Client: The target is a DUF503 domain-containing protein from Desulfuromonadales, possibly a single domain of it: MVVGVLRLDIRLYDTQSLKQKRSQVNKITARLRSRYPVSVAEVGCQDLLQRAVIGLSMTAGSESQLESVFHKVESEIESCGFAELLDTDVEFLHYGEDFS

My starting nanobody is: QVQLQESGGGTVQPGGSLKLSCSAAPEIFNRKAVGGWFRQAPGQEREFVAGIRRLFGTAYYADSVKGRFTISRDNAMNAVYLQMNSVKAEDTAVYYCAAFNYAGSLRYAEDYDYWGQGTQVTVSS

Computed backbone of the complex, before any changes:
Amino acid sequence: MVVGVLRLDIRLYDTQSLKQKRSQVNKITARLRSRYPVSVAEVGCQDLLQRAVIGLSMTAGSESQLESVFHKVESEIESCGFAELLDTDVEFLHYGEDFS
Amino acid sequence: QVQLQESGGGTVQPGGSLKLSCSAAPEIFNRKAVGGWFRQAPGQEREFVAGIRRLFGTAYYADSVKGRFTISRDNAMNAVYLQMNSVKAEDTAVYYCAAFNYAGSLRYAEDYDYWGQGTQVTVSS
């Protein structure tokens, strides 16, 4: 069993209020949740209007399976039409028969 | 000293194909690096063509080249490539390889720290 943890640093275009920002971040997280078998939330830059940090996790049988989804997650950010991906961090955590 | 090295430029007929290559030291094309291609035609501003995030190989394109150009990476060779297919006269420009390896916009030339010298691509009949 492998757990992938992904940190996405994003820019939001032209947000003018925290209410608008929460709405846009909710659109991103809802889209990711609906399309991929992931847990996802805003985890940083909550008080910045044009920045957000999104944390995401997924469980799979291999790193390769996680990476195929994570590349699609990266592509999804710009497809929202109001966001741009600035940075990505990833960690893979191995569990199960190896119990490390 | 040249930190990025482009190759593969030249003359190609409309509808033809050309492959550009860019290589760099491993510290430039590290795990989190972004590799990008920009171009500049005479009398025009430099414009984004394509970019790739090295971590998962996620590729991004300008609308003007989508479906015709493919950016790819070779992590073992510390290289990125631009496959140019179905080329048009408006693709004539100097093509620059560029890179950065921390947070930034891959579409914005000013976020790139490393630049090649450029390679000429000419599309003519």
């Amino acid at each position: 069993m492998v757990v992938g943890v992904l940190r996405l640093d994003i820019r939001l275009y032209d947000t003018q209020s925290l209410k608008q920002k929460r709405s846009q971040v909710n659109k991103i997280t809802a889209r990711l949740r609906s399309r991929y078998p992931v847990s996802v939330a805003e985890v940083g830059c909550q008080d910045l209007l044009q920045r957000a940090v999104i944390g995401l996790s997924m469980t799979a049988g291999s790193e390769s399976q996680l990476e195929s989804v994570f590349h699609k997650v990266e592509s999804e950010i710009e497809s929202c039409g109001f966001a741009e991906l600035l940075d990505t961090d990833v960690e893979f955590l191995h569990y199960g028969e190896d119990f490390s | 000293q040249v930190q990025l090295q482009e190759s593969g430029g030249g003359t190609v007929q409309p509808g033809g194909s050309l492959k550009l290559s860019c290589s760099a030291a491993p510290e430039i094309f590290n795990r989190k690096a972004v590799g990008g291609w920009f171009r500049q035609a005479p009398g025009q501003e430099r414009e984004f063509v394509a970019g790739i995030r090295r971590l998962f190989g996620t590729a991004y394109y300008a609308d003007s080249v989508k479906g015709r150009f493919t950016i790819s990476r070779d992590n073992a060779m510390n290289a990125v490539y631009l496959q140019m297919n179905s080329v048009k006269a408006e693709d004539t420009a100097v093509y620059y390889c560029a890179a950065f390896n921390y947070a930034g916009s891959l579409r914005y030339a000013e976020d790139y720290d490393y630049w090649g010298q450029g390679t000429q691509v000419t599309v003519s009949s």

Where does it sit?

Consultant: Across a helix and neighboring strands of the target. The site is rich in acidic residues, including E74, E78, E84, D87 and D89, alongside hydrophobic ones such as L6, F70, L85, L86 and V90. The binder reaches it mainly through CDR2 and CDR3, with K32 from CDR1. Numbering is sequential along each chain. Every structure and binding outcome here comes from computation, not measurement.

Client: What does T58I/G104F do to the binder?

Consultant: It is predicted to bind far worse than the start, and has no reliable pose. In CDR2, T58 hydrogen-bonds to the target's E74, which isoleucine's side chain cannot do. In CDR3, G104 makes a backbone hydrogen bond with the target's L86, where a ring may not fit. Either change could be responsible.

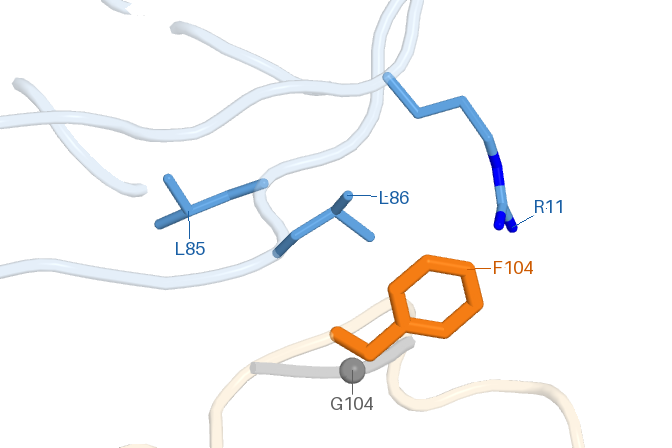
G104F overlaid on the earlier pose near target R11, L85 and L86, with the old side chain gray, the new one orange and target residues blue. Here and below, any dashes link polar atoms that lie close in one sampled model; the description keeps to bonds found in a majority of the models.

Client: And K32R/D111E, which keeps both charges?

Consultant: Predicted binding is much worse, with the placement uncertain. K32 forms salt bridges with the target's D87 and D89, and arginine's broader tip may suit that spot poorly. D111 in CDR3 has no stable target contact, but its change could still matter.

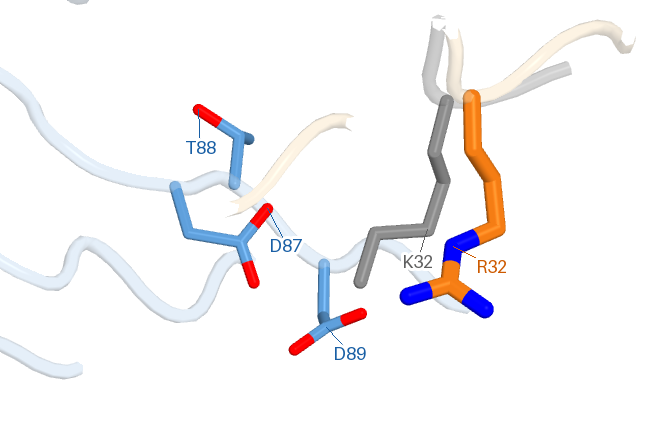
K32R overlaid on the earlier pose, with target D87, T88 and D89.

Client: How about R31T/F56Y/T58S/S105R?

Consultant: This is also predicted to bind far worse, without a dependable pose. The binder's F56 nestles among target L6, E67, F70, H71, E74 and V90, where an added hydroxyl may be hard to accommodate. T58 and S105 hydrogen-bond to target E74 and E84, while R31 only grazes V90. The effects can't be separated.

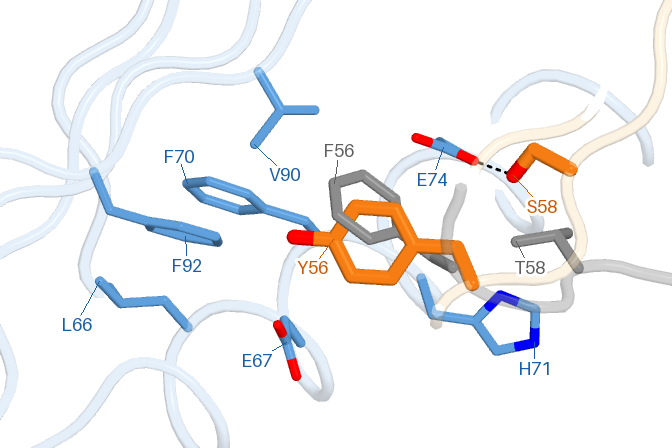
F56Y and T58S, with target residues including F70, H71, E74 and V90.

Client: What about G35A alone?

Consultant: One added methyl group, and the variant is predicted to bind far worse, with no trustworthy pose. G35 in CDR1 makes no steady contact with the target, so contacts don't explain this. Glycine may be needed for the nanobody's own packing.

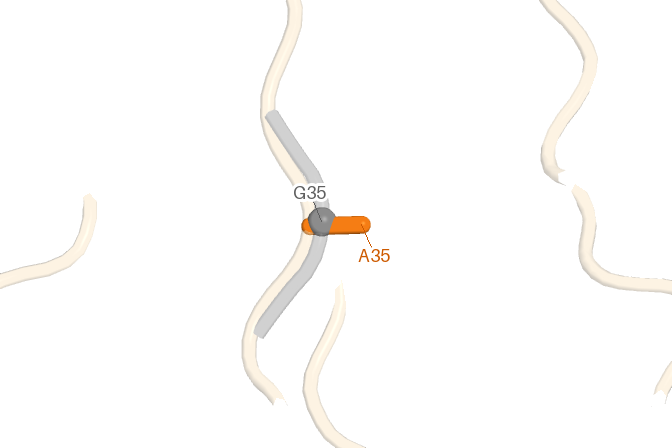
G35A overlaid on the earlier pose, with no target residue near enough to draw.

Client: And R53Y in CDR2?

Consultant: It is expected to bind much worse, and its position on the target is unresolved. R53 lies against target L85 and hydrogen-bonds to the backbone of L85 and L86. Tyrosine probably cannot replace arginine's flexible reach and multiple hydrogen-bond donors.

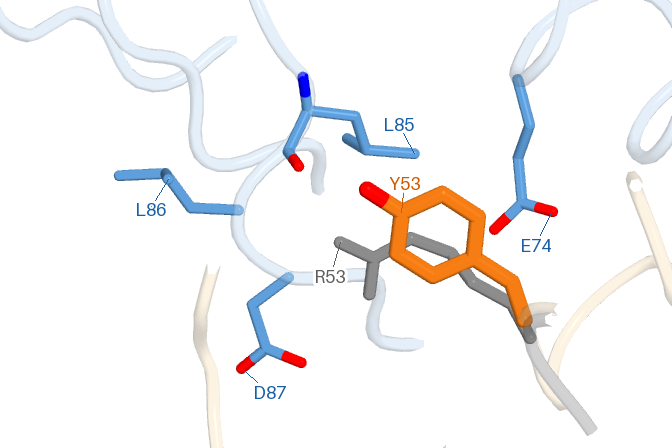
R53Y overlaid on the earlier pose, with target E74, L85, L86 and D87.

Client: What happens with Y60W/N101Q?

Consultant: That variant is predicted to bind better and becomes the running best. In CDR2, Y60 rests against the target's E78, and the larger tryptophan reaches S79 too. The binder's R53 gains a salt bridge to E78, while T58 loses touch with S75. Residue 101 has no steady contact before or after, so the broader ring is a plausible cause, though it isn't isolated.

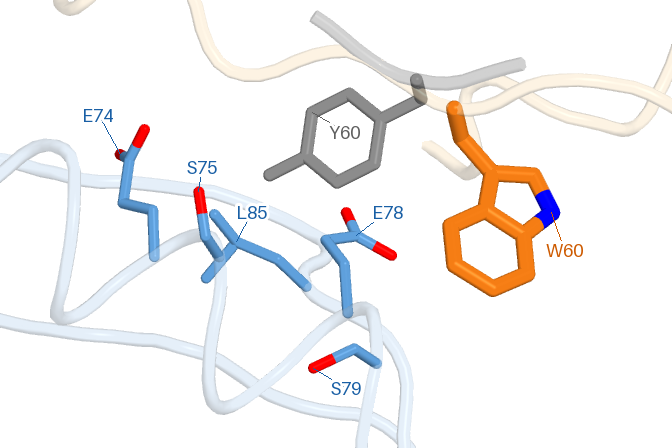
Y60W, with target E74, S75, E78, S79 and L85.

Client: On that background, L106N?

Consultant: Modelled binding is far worse, with no reliable pose. L106 in CDR3 only brushes the target's E78, so lost contact explains little. Asparagine might alter the shape of the loop.

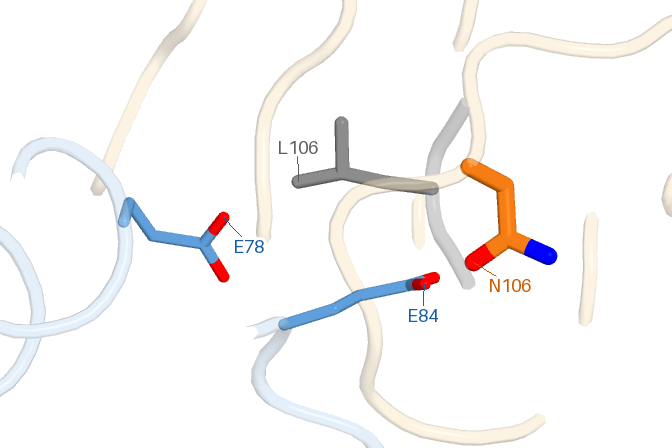
L106N, with target E78 and E84.

Client: And G104V/L106P?

Consultant: The pair is predicted to bind far worse than the running best, and no clear pose emerges. Branched valine and rigid proline both restrict the backbone, which could disturb the hydrogen bond from binder residue 104 to target L86.

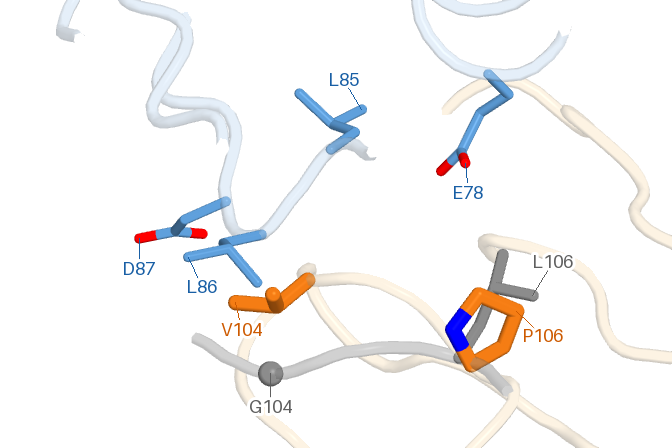
G104V and L106P overlaid on the earlier pose, with target E78, L85, L86 and D87.

Client: What of R53S/G57H/W60R/L106Y?

Consultant: Again the prediction is much worse binding, with an uncertain placement. Serine is too short to reproduce R53's links to target E78, L85 and L86, and W60's ring against E78 and S79 is gone. The binder's G57 and L106 make only glancing contacts, but bulk there could also contribute.

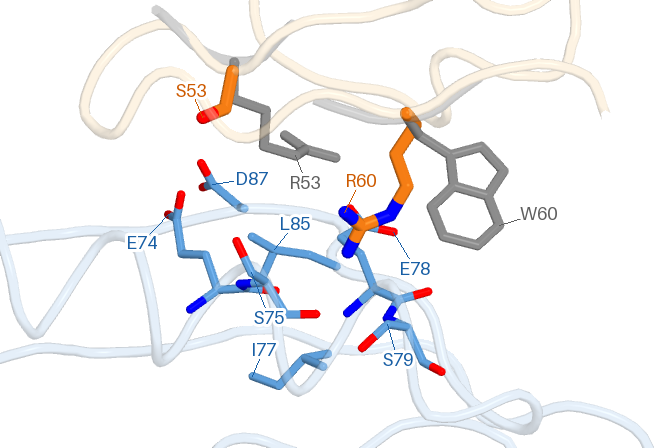
R53S and W60R overlaid on the earlier pose, with target residues including E78, S79 and L85.

Client: How does Y102R fare?

Consultant: It is predicted to bind better, so the running best now carries Y60W/N101Q/Y102R. Y102 in CDR3 just grazes target L86, and the arginine has no steady contact, so no direct interaction explains the gain. Extra positive charge near an acidic surface may help.

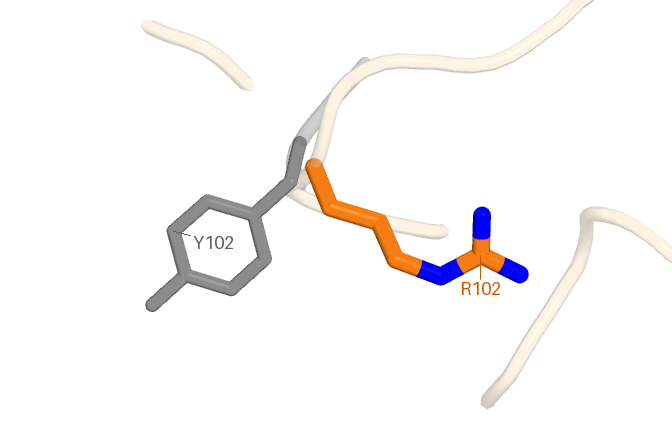
Y102R, with no target residue close enough to show.

Client: And adding R54L/A103R/L106Q/Y108I?

Consultant: This set is expected to bind better, and all of it joins the running best. A103 touches only target D87, whereas arginine also lies along D9, R51 and L86 and forms a salt bridge with D9, despite the like charge of R51 nearby. Q106 turns a glancing contact with target E78 into a hydrogen bond. The binder's L54 has no steady contact, and I108 merely skims target R11. Elsewhere, binder R53 and R107 settle against L86 and E84 respectively, while W60 leaves S79. The new polar bonds are plausible contributors, but no change can be credited alone.

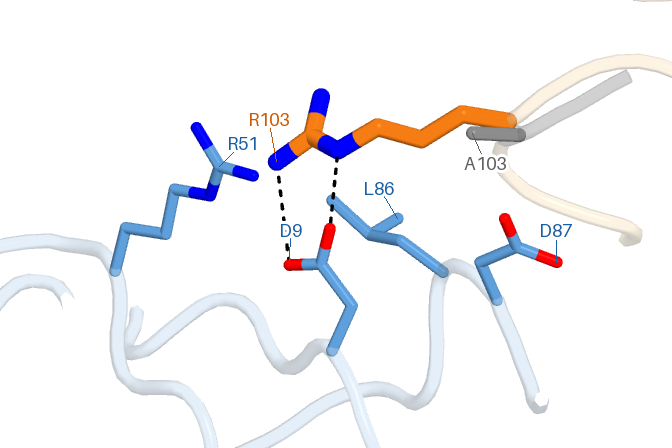
A103R, with target D9, R51, L86 and D87.

Client: From there, F56A/R103K/G104Y/S105G?

Consultant: Predicted binding becomes far worse, with no dependable pose. Alanine removes most of F56's packing between the target's helix and strands, and glycine removes S105's hydroxyl, the partner of target E84. Lysine keeps the charge at binder position 103, but tyrosine at 104 may crowd the backbone pairing.

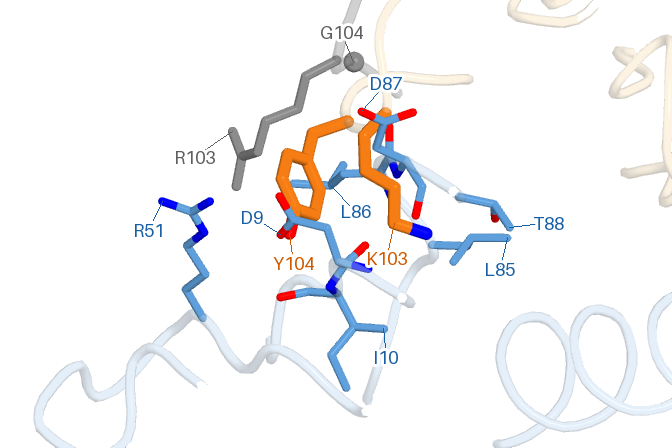
R103K and G104Y overlaid on the earlier pose, with target residues including D9, R51 and L86.

Client: What about F56K/T58Y?

Consultant: It is predicted to bind much worse, and can't be placed reliably. Lysine brings a charge to F56's partly hydrophobic niche beside target L6, F70 and V90. Tyrosine is probably too long to copy T58's hydrogen bond to target E74.

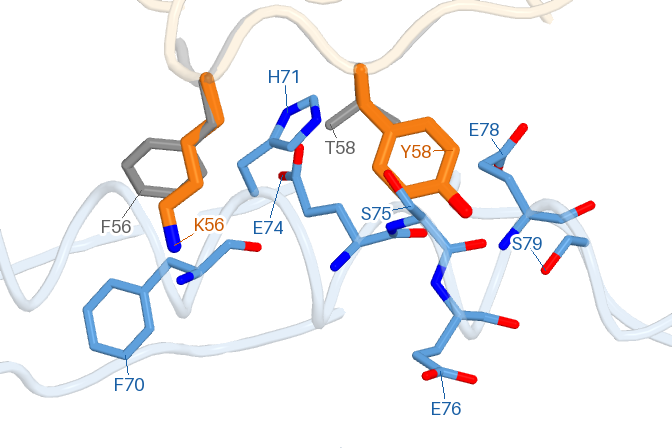
F56K and T58Y overlaid on the earlier pose, with target residues including F70, H71 and E74.

Client: And R53F/L55I/Q106N/R107V?

Consultant: Far worse binding is predicted, again without a settled pose. Phenylalanine cannot make R53's hydrogen bonds, and valine cannot make R107's salt bridges to target E78 and E84. Asparagine shortens Q106's reach toward E78, while isoleucine reshapes the side chain resting on target T88 and V90.

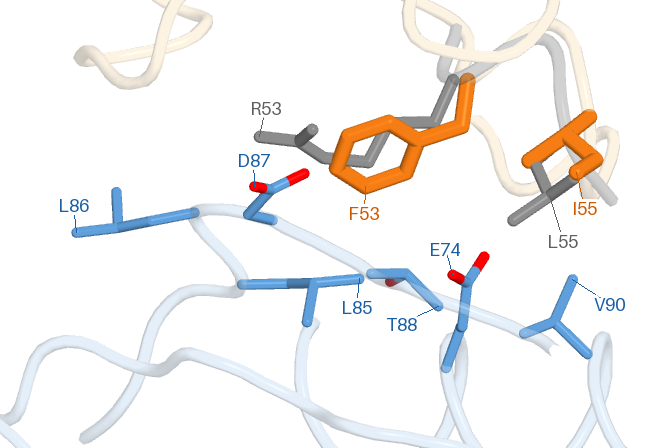
R53F and L55I overlaid on the earlier pose, with target residues including L85, L86, T88 and V90.

Client: How about S105T/R107Y?

Consultant: This variant is predicted to bind far worse. T105 retains the hydrogen bond to target E84, and Y107 makes one too. However, R107's salt bridges to E78 and E84 disappear, along with its bond to E78's backbone. The binder's R53 and R103 also lose packing against target L86 and R51 respectively. I infer that a neutral hydrogen bond is a poor substitute for that charge, though threonine may share the blame.

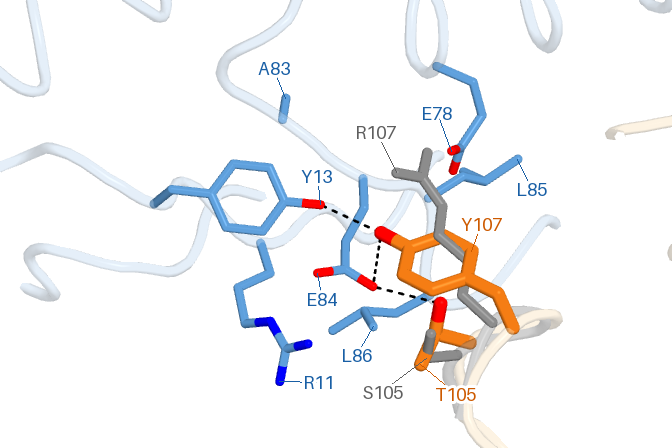
R107Y and S105T, with target residues including E78, A83 and E84.

Client: What does R53Y/G57D/T58S/R107Y give?

Consultant: Much worse predicted binding, and no reliable pose. It removes both arginines that grip the target around E78, E84 and L85, and adds an acid near an already acidic helix. R53Y is damaging alone in the starting design, so it may be enough here.

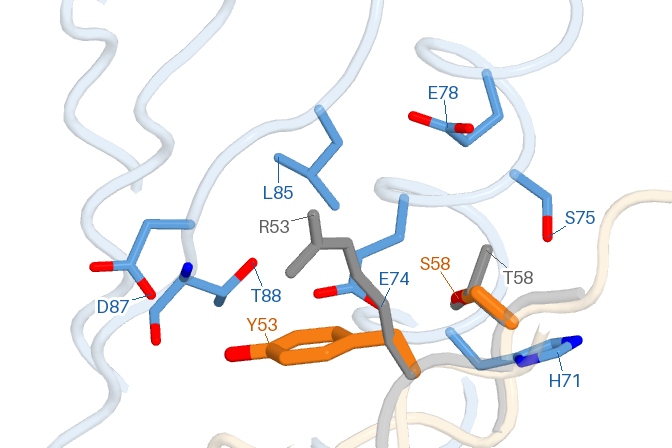
R53Y and T58S overlaid on the earlier pose, with target residues including E74, E78 and L85.

Client: And W60H by itself?

Consultant: It is predicted to bind worse than the running best. Tryptophan lies against the target's E78, while the smaller histidine scarcely reaches it. That suggests ring size matters here, consistent with the earlier gain when tryptophan replaces tyrosine.

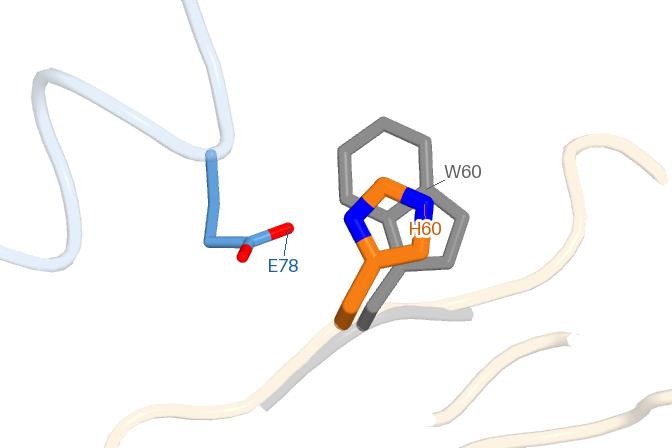
W60H, with target E78.

Client: What about K32N/R103S/Q106L/A109E?

Consultant: The model has it binding worse. N32 loses the salt bridges to target D87 and D89. S103 still touches D87, but offers D9 a hydrogen bond in place of a salt bridge. L106 gives up the bond to target E78, and E109 adds negative charge without a steady contact. New contacts from binder L55 to D89 and T58 to H71 apparently don't compensate.

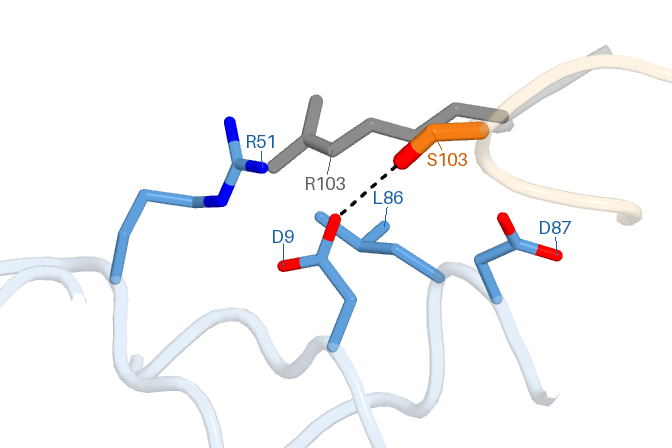
R103S, with target D9, R51, L86 and D87.

Client: And G104M/S105W?

Consultant: That pair is predicted to bind far worse, with its pose unresolved. Both put bulk where small residues approach the target's strand, with G104 bonding to L86 and S105 to E84. Crowding is a likely explanation.

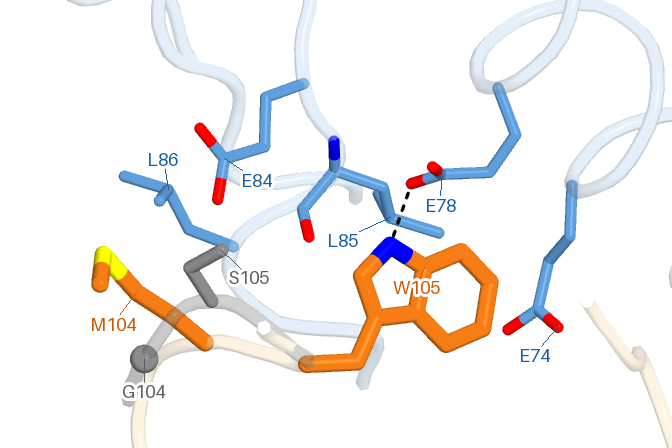
G104M and S105W, with target residues including E84, L85 and L86.

Client: Which design comes out best overall?

Consultant: The one carrying R54L/Y60W/N101Q/Y102R/A103R/L106Q/Y108I. It is predicted to bind far better than the start, and its modelled interface is confident. Its sequence is: QVQLQESGGGTVQPGGSLKLSCSAAPEIFNRKAVGGWFRQAPGQEREFVAGIRLLFGTAWYADSVKGRFTISRDNAMNAVYLQMNSVKAEDTAVYYCAAFQRRGSQRIAEDYDYWGQGTQVTVSS

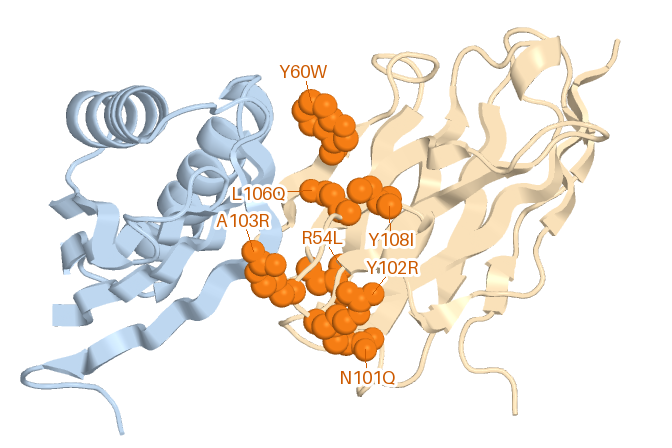
The final complex, with the target pale blue, the binder pale orange and side chains that differ from the start as orange spheres.

Client: So what does this target want from a binder?

Consultant: The predictions favor positive charges and hydrogen-bond donors facing its acids. That means binder K32 at D87 and D89, R103 at D9, and R107 at E78 and E84. Small hydroxyl side chains, T58 and S105, suit target E74 and E84, and Q106 reaches E78. Hydrophobic packing comes from binder F56 beside L6, F70 and V90, L55 on T88 and V90, and the large ring of W60 on E78. The target's backbone at L85 and L86 is held by binder R53 and G104.

The predictions argue against stripping those charges, replacing F56, shrinking W60 or enlarging G104, although most of that evidence comes from combined changes. R53Y, G35A and L106N are each strongly unfavorable alone, and the last two show that even binder positions with little or no target contact need care.